Engineer: The target is a fungal dynein light chain. The site sets greasy strand residues beside a lysine-bearing helix and polar loops, so a nanobody has to cover hydrophobic surface while accommodating charge.

The target sequence is: MASEKSDTHKQEAQIKSADMSEEMQQEAIEVATMAMEQFTIEKDIAQYIKKEFDSRKGATWHCIVGRNFGSFVTHETKHFIYFYLGHCAILLFKTQ

The starting nanobody is: EVQLVESGGGLVQAGGSLRLSCVASGITLENNLIAWYRQPPGNERDWVATIVEDLIFYADSVKGRFTVSRDNAKNTLYLQMNSLEPEDTATYYCWDQDEDIWGQGTLVTVSS

Structure prediction before any mutation:
């Protein structure tokens, strides 16, 4: 039985900066993947990710999606992740 | 009823400055994620900066030269653009992510 398949589809995600647990980082990538499977427009991707994290993690998440953004994240965010997935640059963070 | 109106664009020489305004009606800017985008002639819209609550984020290409501020009493967002370069030539738009509403845009032309 030679079906050792690589489970490397997550290799499209490139984490640039993060201040959250590794488990939450993987959840962010999973949710972003689900969003990009359903939507191609950056705003729709961002809205999906934000709503999903609000639902799962509670109170108030924000998501920014672009193609070629530089990043500057202030220390005032509570949890954040900045990553590339496919051609999208994704910033997801919590405020409050 | 929700409307965003940009203004302040014009012709400026390289190295110059302009301040753009985005005046909102029908929404409260402070409560929403608002972004500046720009569309260079013949190209796609590019992200410039985003403000949400008290957090501000900039594209690398404008960081240090552009500054976003918000006047909540006037429900107005500003983009102060300094040290302008010809590559900054574009139509500049503000966008409300929550309402998915764009303004009409204001043209900035930077001559060398």
């Amino acid at each position: 039985m030679a079906s050792e398949k690589s489970d490397t589809h997550k290799q499209e995600a490139q984490i640039k900066s993060a201040d959250m647990s590794e488990e939450m980082q993987q959840e962010a990538i999973e949710v972003a993947t689900m969003a990009m499977e359903q939507f191609t427009i950056e705003k729709d991707i961002a809205q999906y990710i934000k709503k999903e994290f609000d639902s799962r993690k509670g109170a108030t998440w924000h998501c920014i999606v672009g193609r070629n953004f530089g990043s500057f994240v202030t220390h005032e965010t509570k949890h954040f992740i900045y990553f590339y997935l496919g051609h999208c640059a994704i910033l997801l963070f919590k405020t409050q | 009823e929700v409307q965003l109106v940009e203004s302040g664009g014009g012709l400026v020489q390289a190295g110059g400055s302009l301040r753009l305004s985005c005046v909102a009606s029908g929404i409260t800017l402070e409560n929403n994620l608002i972004a500046w985008y720009r569309q260079p002639p013949g190209n796609e819209r590019d992200w410039v900066a985003t403000i949400v609550e008290d957090l501000i984020f900039y594209a690398d290409s404008v960081k240090g030269r552009f500054t976003v501020s918000r006047d909540n009493a006037k429900n107005t967002l500003y983009l102060q653009m300094n040290s302008l370069e010809p590559e900054d030539t574009a139509t500049y738009y503000c966008w409300d992510q929550d309402e998915d509403i764009w303004g009409q845009g204001t043209l900035v032309t930077v001559s060398s």

Analyst: Every structure and binding effect here is inferred by computation, not observed. Numbering runs sequentially along each chain, with no antibody scheme. Initially, the binder's CDR2 covers the target's H62, I64, F72, L91 and F93, while CDR3 meets the helix at K43 and Q47. Each step is compared with the parent, the best design so far.

Engineer: Would E53→N + I56→K in CDR2 + W95→A in CDR3 make the binder better?

Analyst: Probably not; it looks worse. In the parent, E53 hydrogen-bonds to the target's T95, W95 rests against the target's K43, and I56 has no lasting partner. The variant cannot be placed reliably, and no single swap can be blamed.

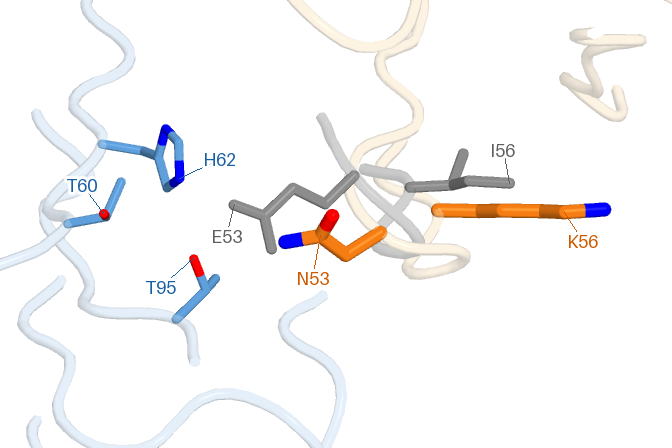
E53→N and I56→K near the target's T60, H62 and T95, overlaid on the parent's pose, with old side chains gray, new ones orange and target residues blue. Throughout, dashed lines are the polar contacts of just the one model drawn; only those that persist from model to model count as bonds in the text.

Engineer: What's the likely effect of N31→G in CDR1 + D54→S + A59→Y in CDR2?

Analyst: Likely a gain in binding, and this becomes the parent. A59 only grazed the target's G70, whereas tyrosine lies against its R67 and N68 and hydrogen-bonds to R67. D54 had no steady partner, but serine hydrogen-bonds to the target's E76, which an aspartate might repel. Position 31 stays out of contact. Both CDR2 swaps are plausible contributors.

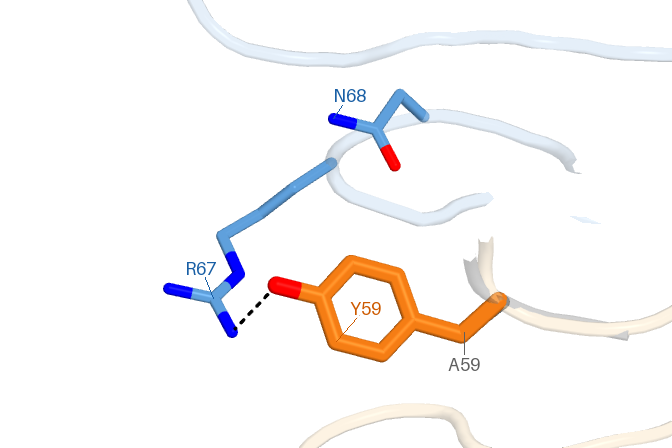
A59→Y beside the target's R67 and N68, with the old binder overlaid on the new pose.

Engineer: With E53→G + D98→Q + I101→E, the latter two in CDR3, does the binder become less sticky?

Analyst: Yes, it is predicted to be far less sticky, with no dependable pose. The swaps remove E53's hydrogen bond to the target's T95 and D98's salt bridge to its K50, and put a charge at 101, which had no steady contact. Their effects cannot be separated here.

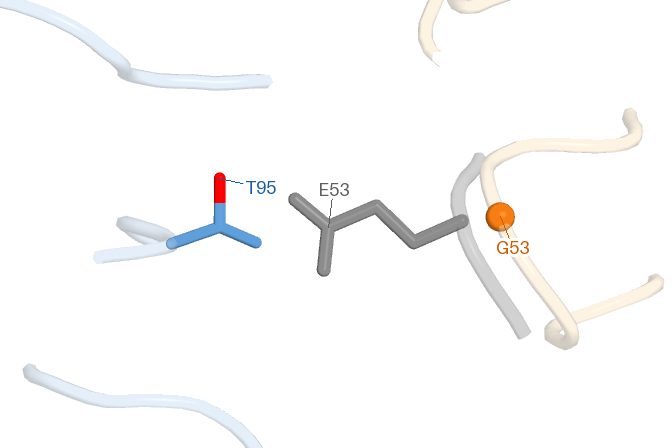
E53→G near the target's T95.

Engineer: How would you classify L33→S in CDR1: enhancing, neutral or detrimental?

Analyst: Strongly detrimental to predicted affinity. Leucine leans on the target's H62, and with serine the complex is left uncertain. A small polar side chain probably cannot cover that patch of strand.

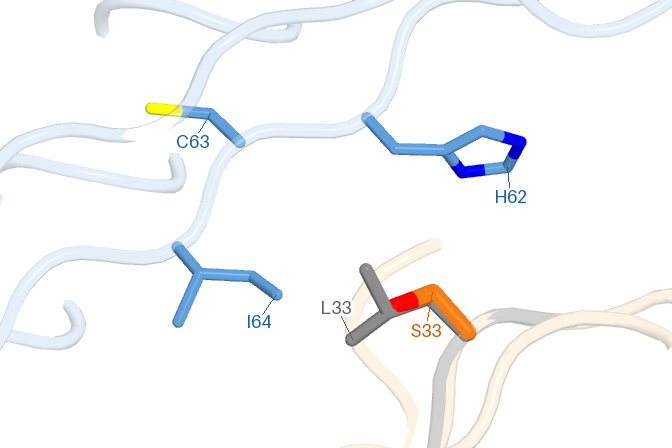
L33→S by the target's H62, C63 and I64, overlaid on the parent's pose.

Engineer: Would Y59→A make the binder better?

Analyst: Probably not; it looks far worse, and no trustworthy pose emerges. A methyl group cannot reproduce tyrosine's hydrogen bond and packing at the target's R67 and N68. This suggests tyrosine matters to the parent, though the size of the drop is puzzling, since the starting design docks with alanine here.

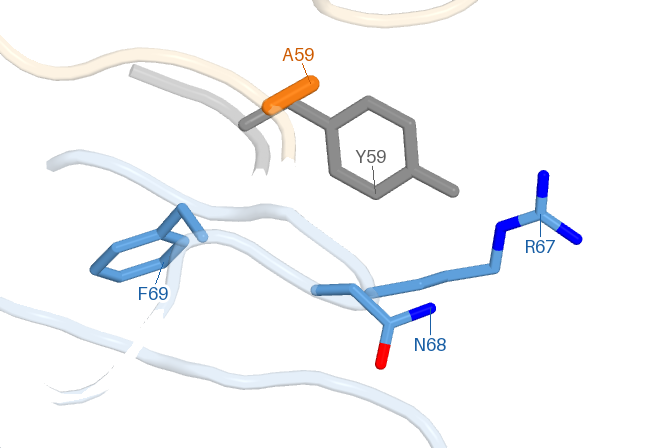
Y59→A beside the target's R67, N68 and F69.

Engineer: What's the likely effect of E53→L?

Analyst: Likely a loss in binding. Leucine still touches the target's T95 but cannot hydrogen-bond to it. The binder's L33 picks up the target's I64, while its F57, D60 and K63 lose packing against the target's F93, G70 and S71 respectively. The branched, greasy side chain may shift how the binder sits.

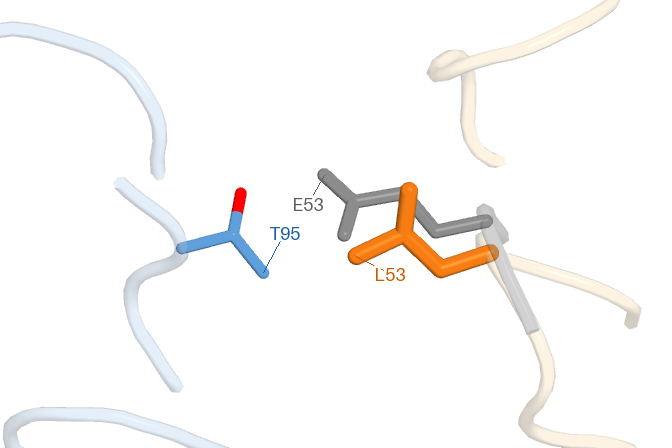
E53→L next to the target's T95.

Engineer: Does Y59→N make it less sticky?

Analyst: Yes, far less in the prediction, and the binder finds no convincing placement. Asparagine can form hydrogen bonds, but it may be too short to replace tyrosine along the target's R67 and N68.

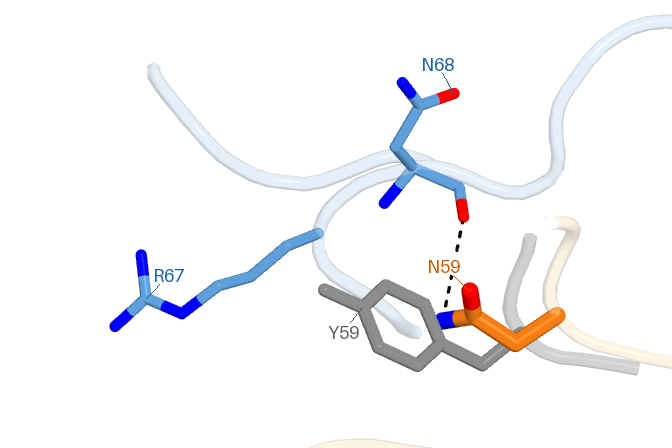
Y59→N beside the target's R67 and N68.

Engineer: Is I56→L in CDR2 enhancing, neutral or detrimental?

Analyst: Enhancing, by prediction, so it is carried forward. Isoleucine had no steady contact, and leucine only brushes the target's F72. The binder's L33 gains the target's I64, while its E53 comes close to the like-charged E76 of the target. Moving the side-chain branch away from the backbone may help the loop settle, but direct contacts explain little.

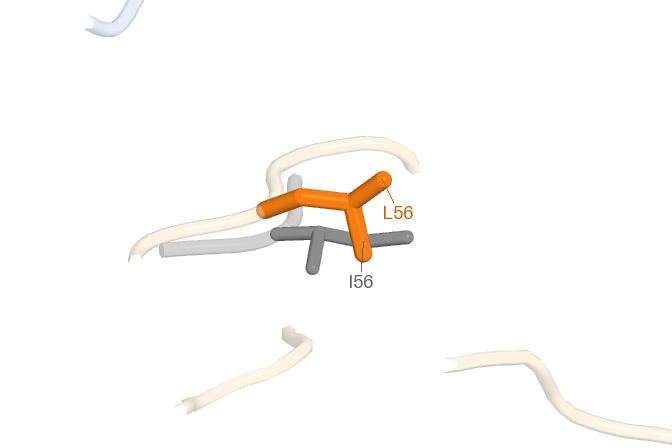
I56→L, with no target residue close enough to be drawn.

Engineer: Would L33→S improve this new parent?

Analyst: Probably not; it looks far worse, again without a reliable pose. Leucine now covers both H62 and I64 on the target. Getting this result in both parents supports a need for hydrophobic bulk here.

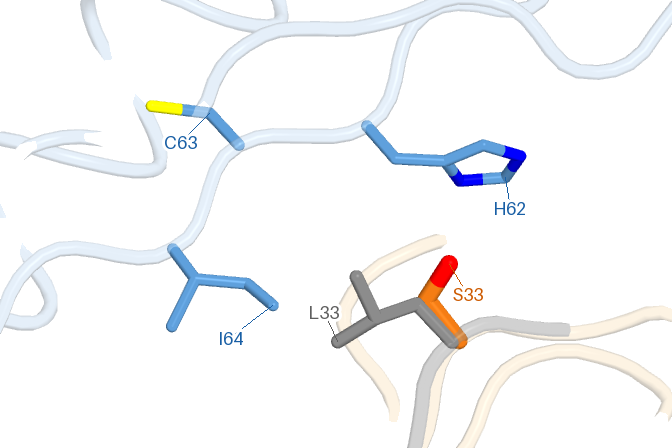
L33→S by the target's H62, C63 and I64, overlaid on the parent's pose.

Engineer: What should we expect from I34→L in CDR1 + E53→D + Y59→A?

Analyst: Likely a large loss in binding, with the docking unresolved. I34 has no steady target contact, aspartate shortens the reach toward the target's T95, and alanine gives up the grip on its R67 and N68. Y59→A was damaging alone and could be enough, so we learn little about the other swaps.

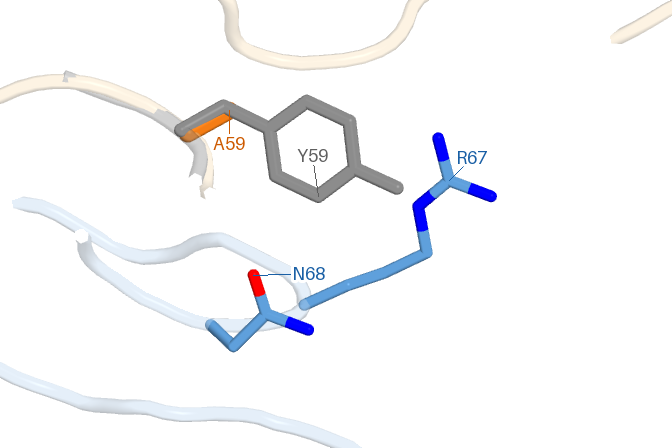
Y59→A near the target's R67 and N68, overlaid on the parent's pose.

Engineer: Does E53→G alone make it less sticky?

Analyst: No, it is predicted to be about equally sticky, and the parent stays. Glycine gives up the contact with the target's T95 but also removes a negative charge near its E76, and these may cancel. So that hydrogen bond looks dispensable. The earlier loss with E53→G + D98→Q + I101→E may owe more to the CDR3 swaps, though that parent was different.

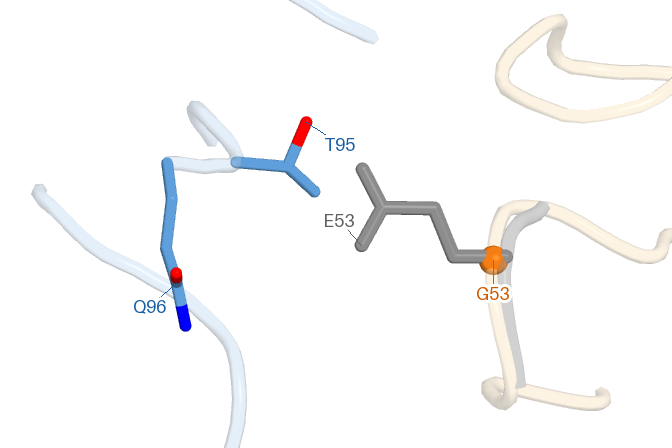
E53→G near the target's T95 and Q96.

Engineer: How would you classify Y59→R + Q97→N + D100→S, spanning CDR2 and CDR3?

Analyst: Strongly detrimental, as computed, with no credible pose. Arginine would bring a positive charge beside the target's R67. Q97 hydrogen-bonds to the backbone of the target's C63 and rests on its K50, which shorter asparagine may not manage. Serine forfeits D100's salt bridges to the target's K43 and K51. Any of these could contribute.

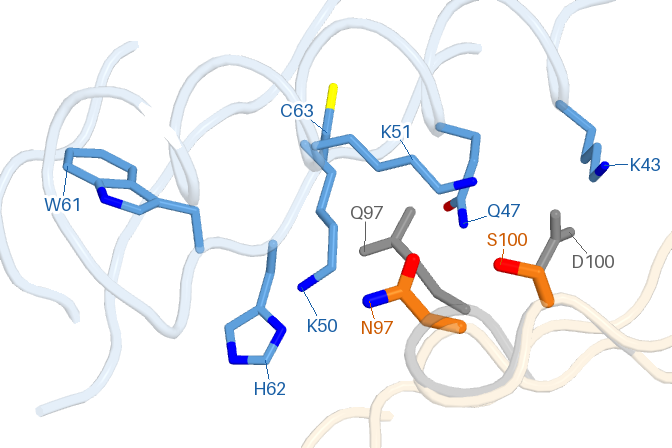
Q97→N and D100→S near the target's K43, Q47, K50, K51 and C63, overlaid on the parent's pose.

Engineer: Would S54→R + Y59→V + D100→L make the binder better?

Analyst: Probably not; it looks far worse, and its position on the target is uncertain. Arginine might pair with the target's E76 but is much bulkier than the serine bonded there. Valine lacks tyrosine's reach toward the target's R67, and leucine replaces an acid that paired with the helix lysines. The blame cannot be divided.

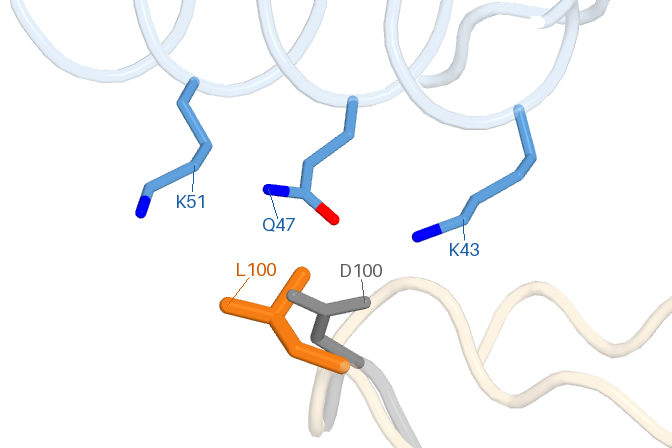
D100→L near the target's K43, Q47 and K51.

Engineer: What's the likely effect of Y59→E?

Analyst: Likely no real change, so tyrosine stays. Glutamate only skims the target's R67, N68 and G70, while the binder's D60 rearranges its hydrogen bonding to N68 and packs against it. Attraction to R67 may offset the lost ring, although no salt bridge appears. An aromatic is therefore not the only option here.

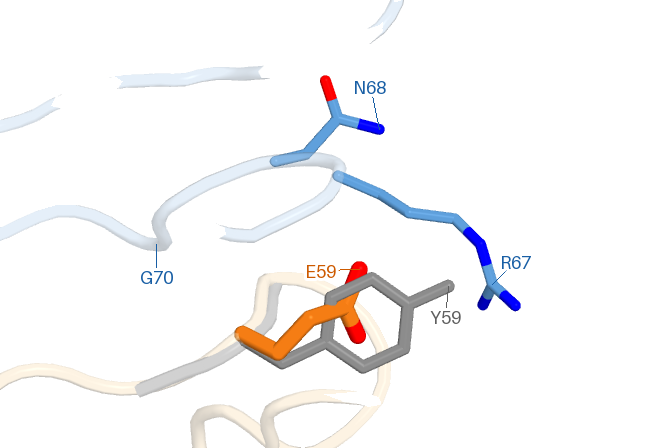
Y59→E beside the target's R67, N68 and G70.

Engineer: Does W95→D make it less sticky?

Analyst: No, it is predicted to become far stickier, and it is the new parent. Tryptophan lay against the target's K43 and Q47 without offering a charge. Aspartate keeps the contact with K43 and adds a salt bridge. The binder's D96 and E99 gain backbone hydrogen bonds to that lysine, while its D100 gives up its own bridge to K43 and hydrogen-bonds to Q47. A small acid seems to let CDR3 gather around the lysine.

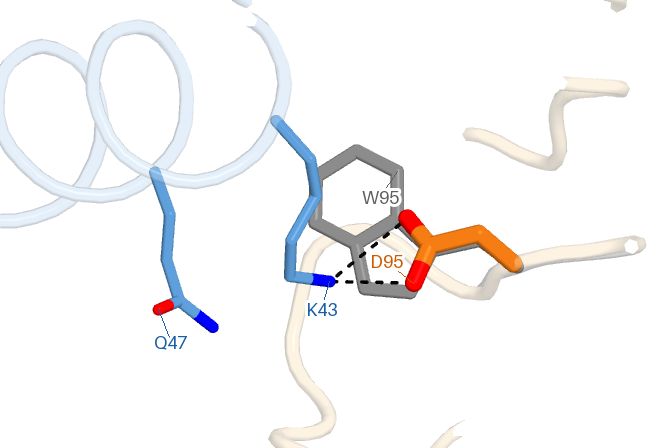
W95→D beside the target's K43 and Q47.

Engineer: Is F57→S in CDR2 enhancing, neutral or detrimental?

Analyst: Strongly detrimental in the model, with no well-defined complex. The phenylalanine sits among the target's I64, F69, F72, L91 and F93. Serine would probably leave that hydrophobic cluster unfilled and put a hydroxyl in oily surroundings.

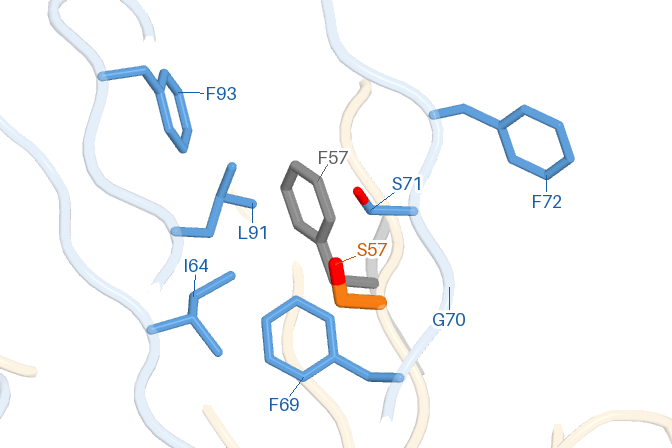
F57→S among the target's I64, F69, F72, L91 and F93.

Engineer: Would D95→E + D98→N + D100→G, all in CDR3, make the binder better?

Analyst: Probably not; it looks far worse and yields no reliable pose. Glutamate keeps the charge but lengthens the partner of the target's K43. Asparagine neutralizes a residue that just grazes the target's Q47 and K50, and glycine removes the side chain bonded to Q47. Altered geometry, reduced charge or a floppier loop could each be responsible.

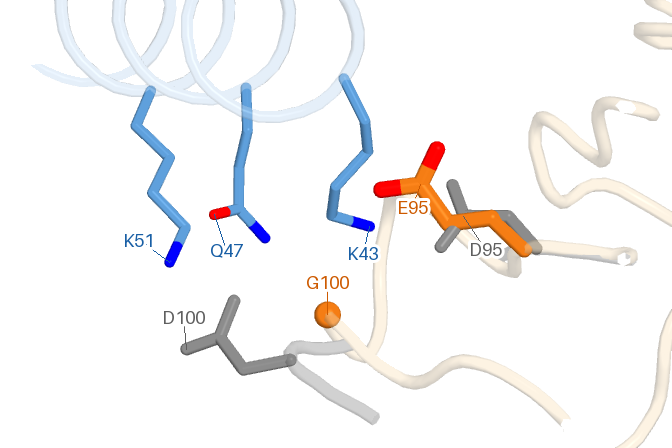
D95→E and D100→G near the target's K43, Q47 and K51, overlaid on the parent's pose.

Engineer: Which design comes out best overall?

Analyst: The one carrying N31→G + D54→S + I56→L + A59→Y + W95→D, which is predicted to bind far better than the start, with a confidently modelled interface.

Its sequence is: EVQLVESGGGLVQAGGSLRLSCVASGITLEGNLIAWYRQPPGNERDWVATIVESLLFYYDSVKGRFTVSRDNAKNTLYLQMNSLEPEDTATYYCDDQDEDIWGQGTLVTVSS

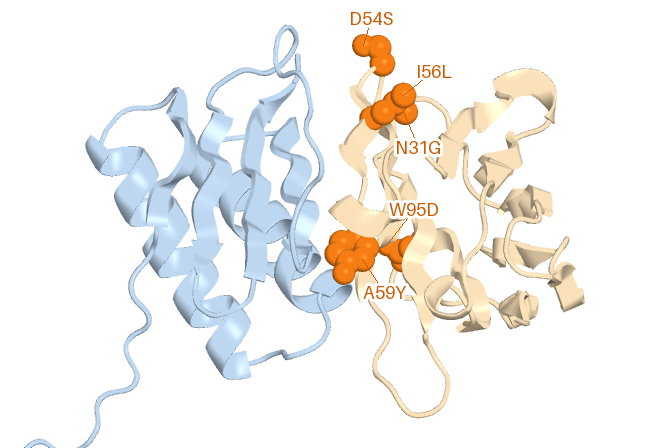
The whole final complex, with the target pale blue, the binder pale orange and side chains that differ from the start as orange spheres.

Engineer: So what does this target want from a binder?

Analyst: The predictions favor hydrophobic cover on the strands: the binder's F57 in the cluster around the target's I64 and F93, and its L33 on the target's H62. At the helix, they favor a short acid at binder position 95, paired with the target's K43 and surrounded by CDR3 hydrogen bonds. Beside the target's R67, binder position 59 does best with tyrosine or glutamate. Leucine is preferred to isoleucine at 56, and serine at 54 suits the target's E76, though its benefit is never isolated.

They argue against serine at 33 or 57, alanine or asparagine at 59, and leucine at 53, where glycine is tolerated. Every combination that removes the acid at 98 or 100 also fares badly, so those are safer kept, even though their individual worth is unknown.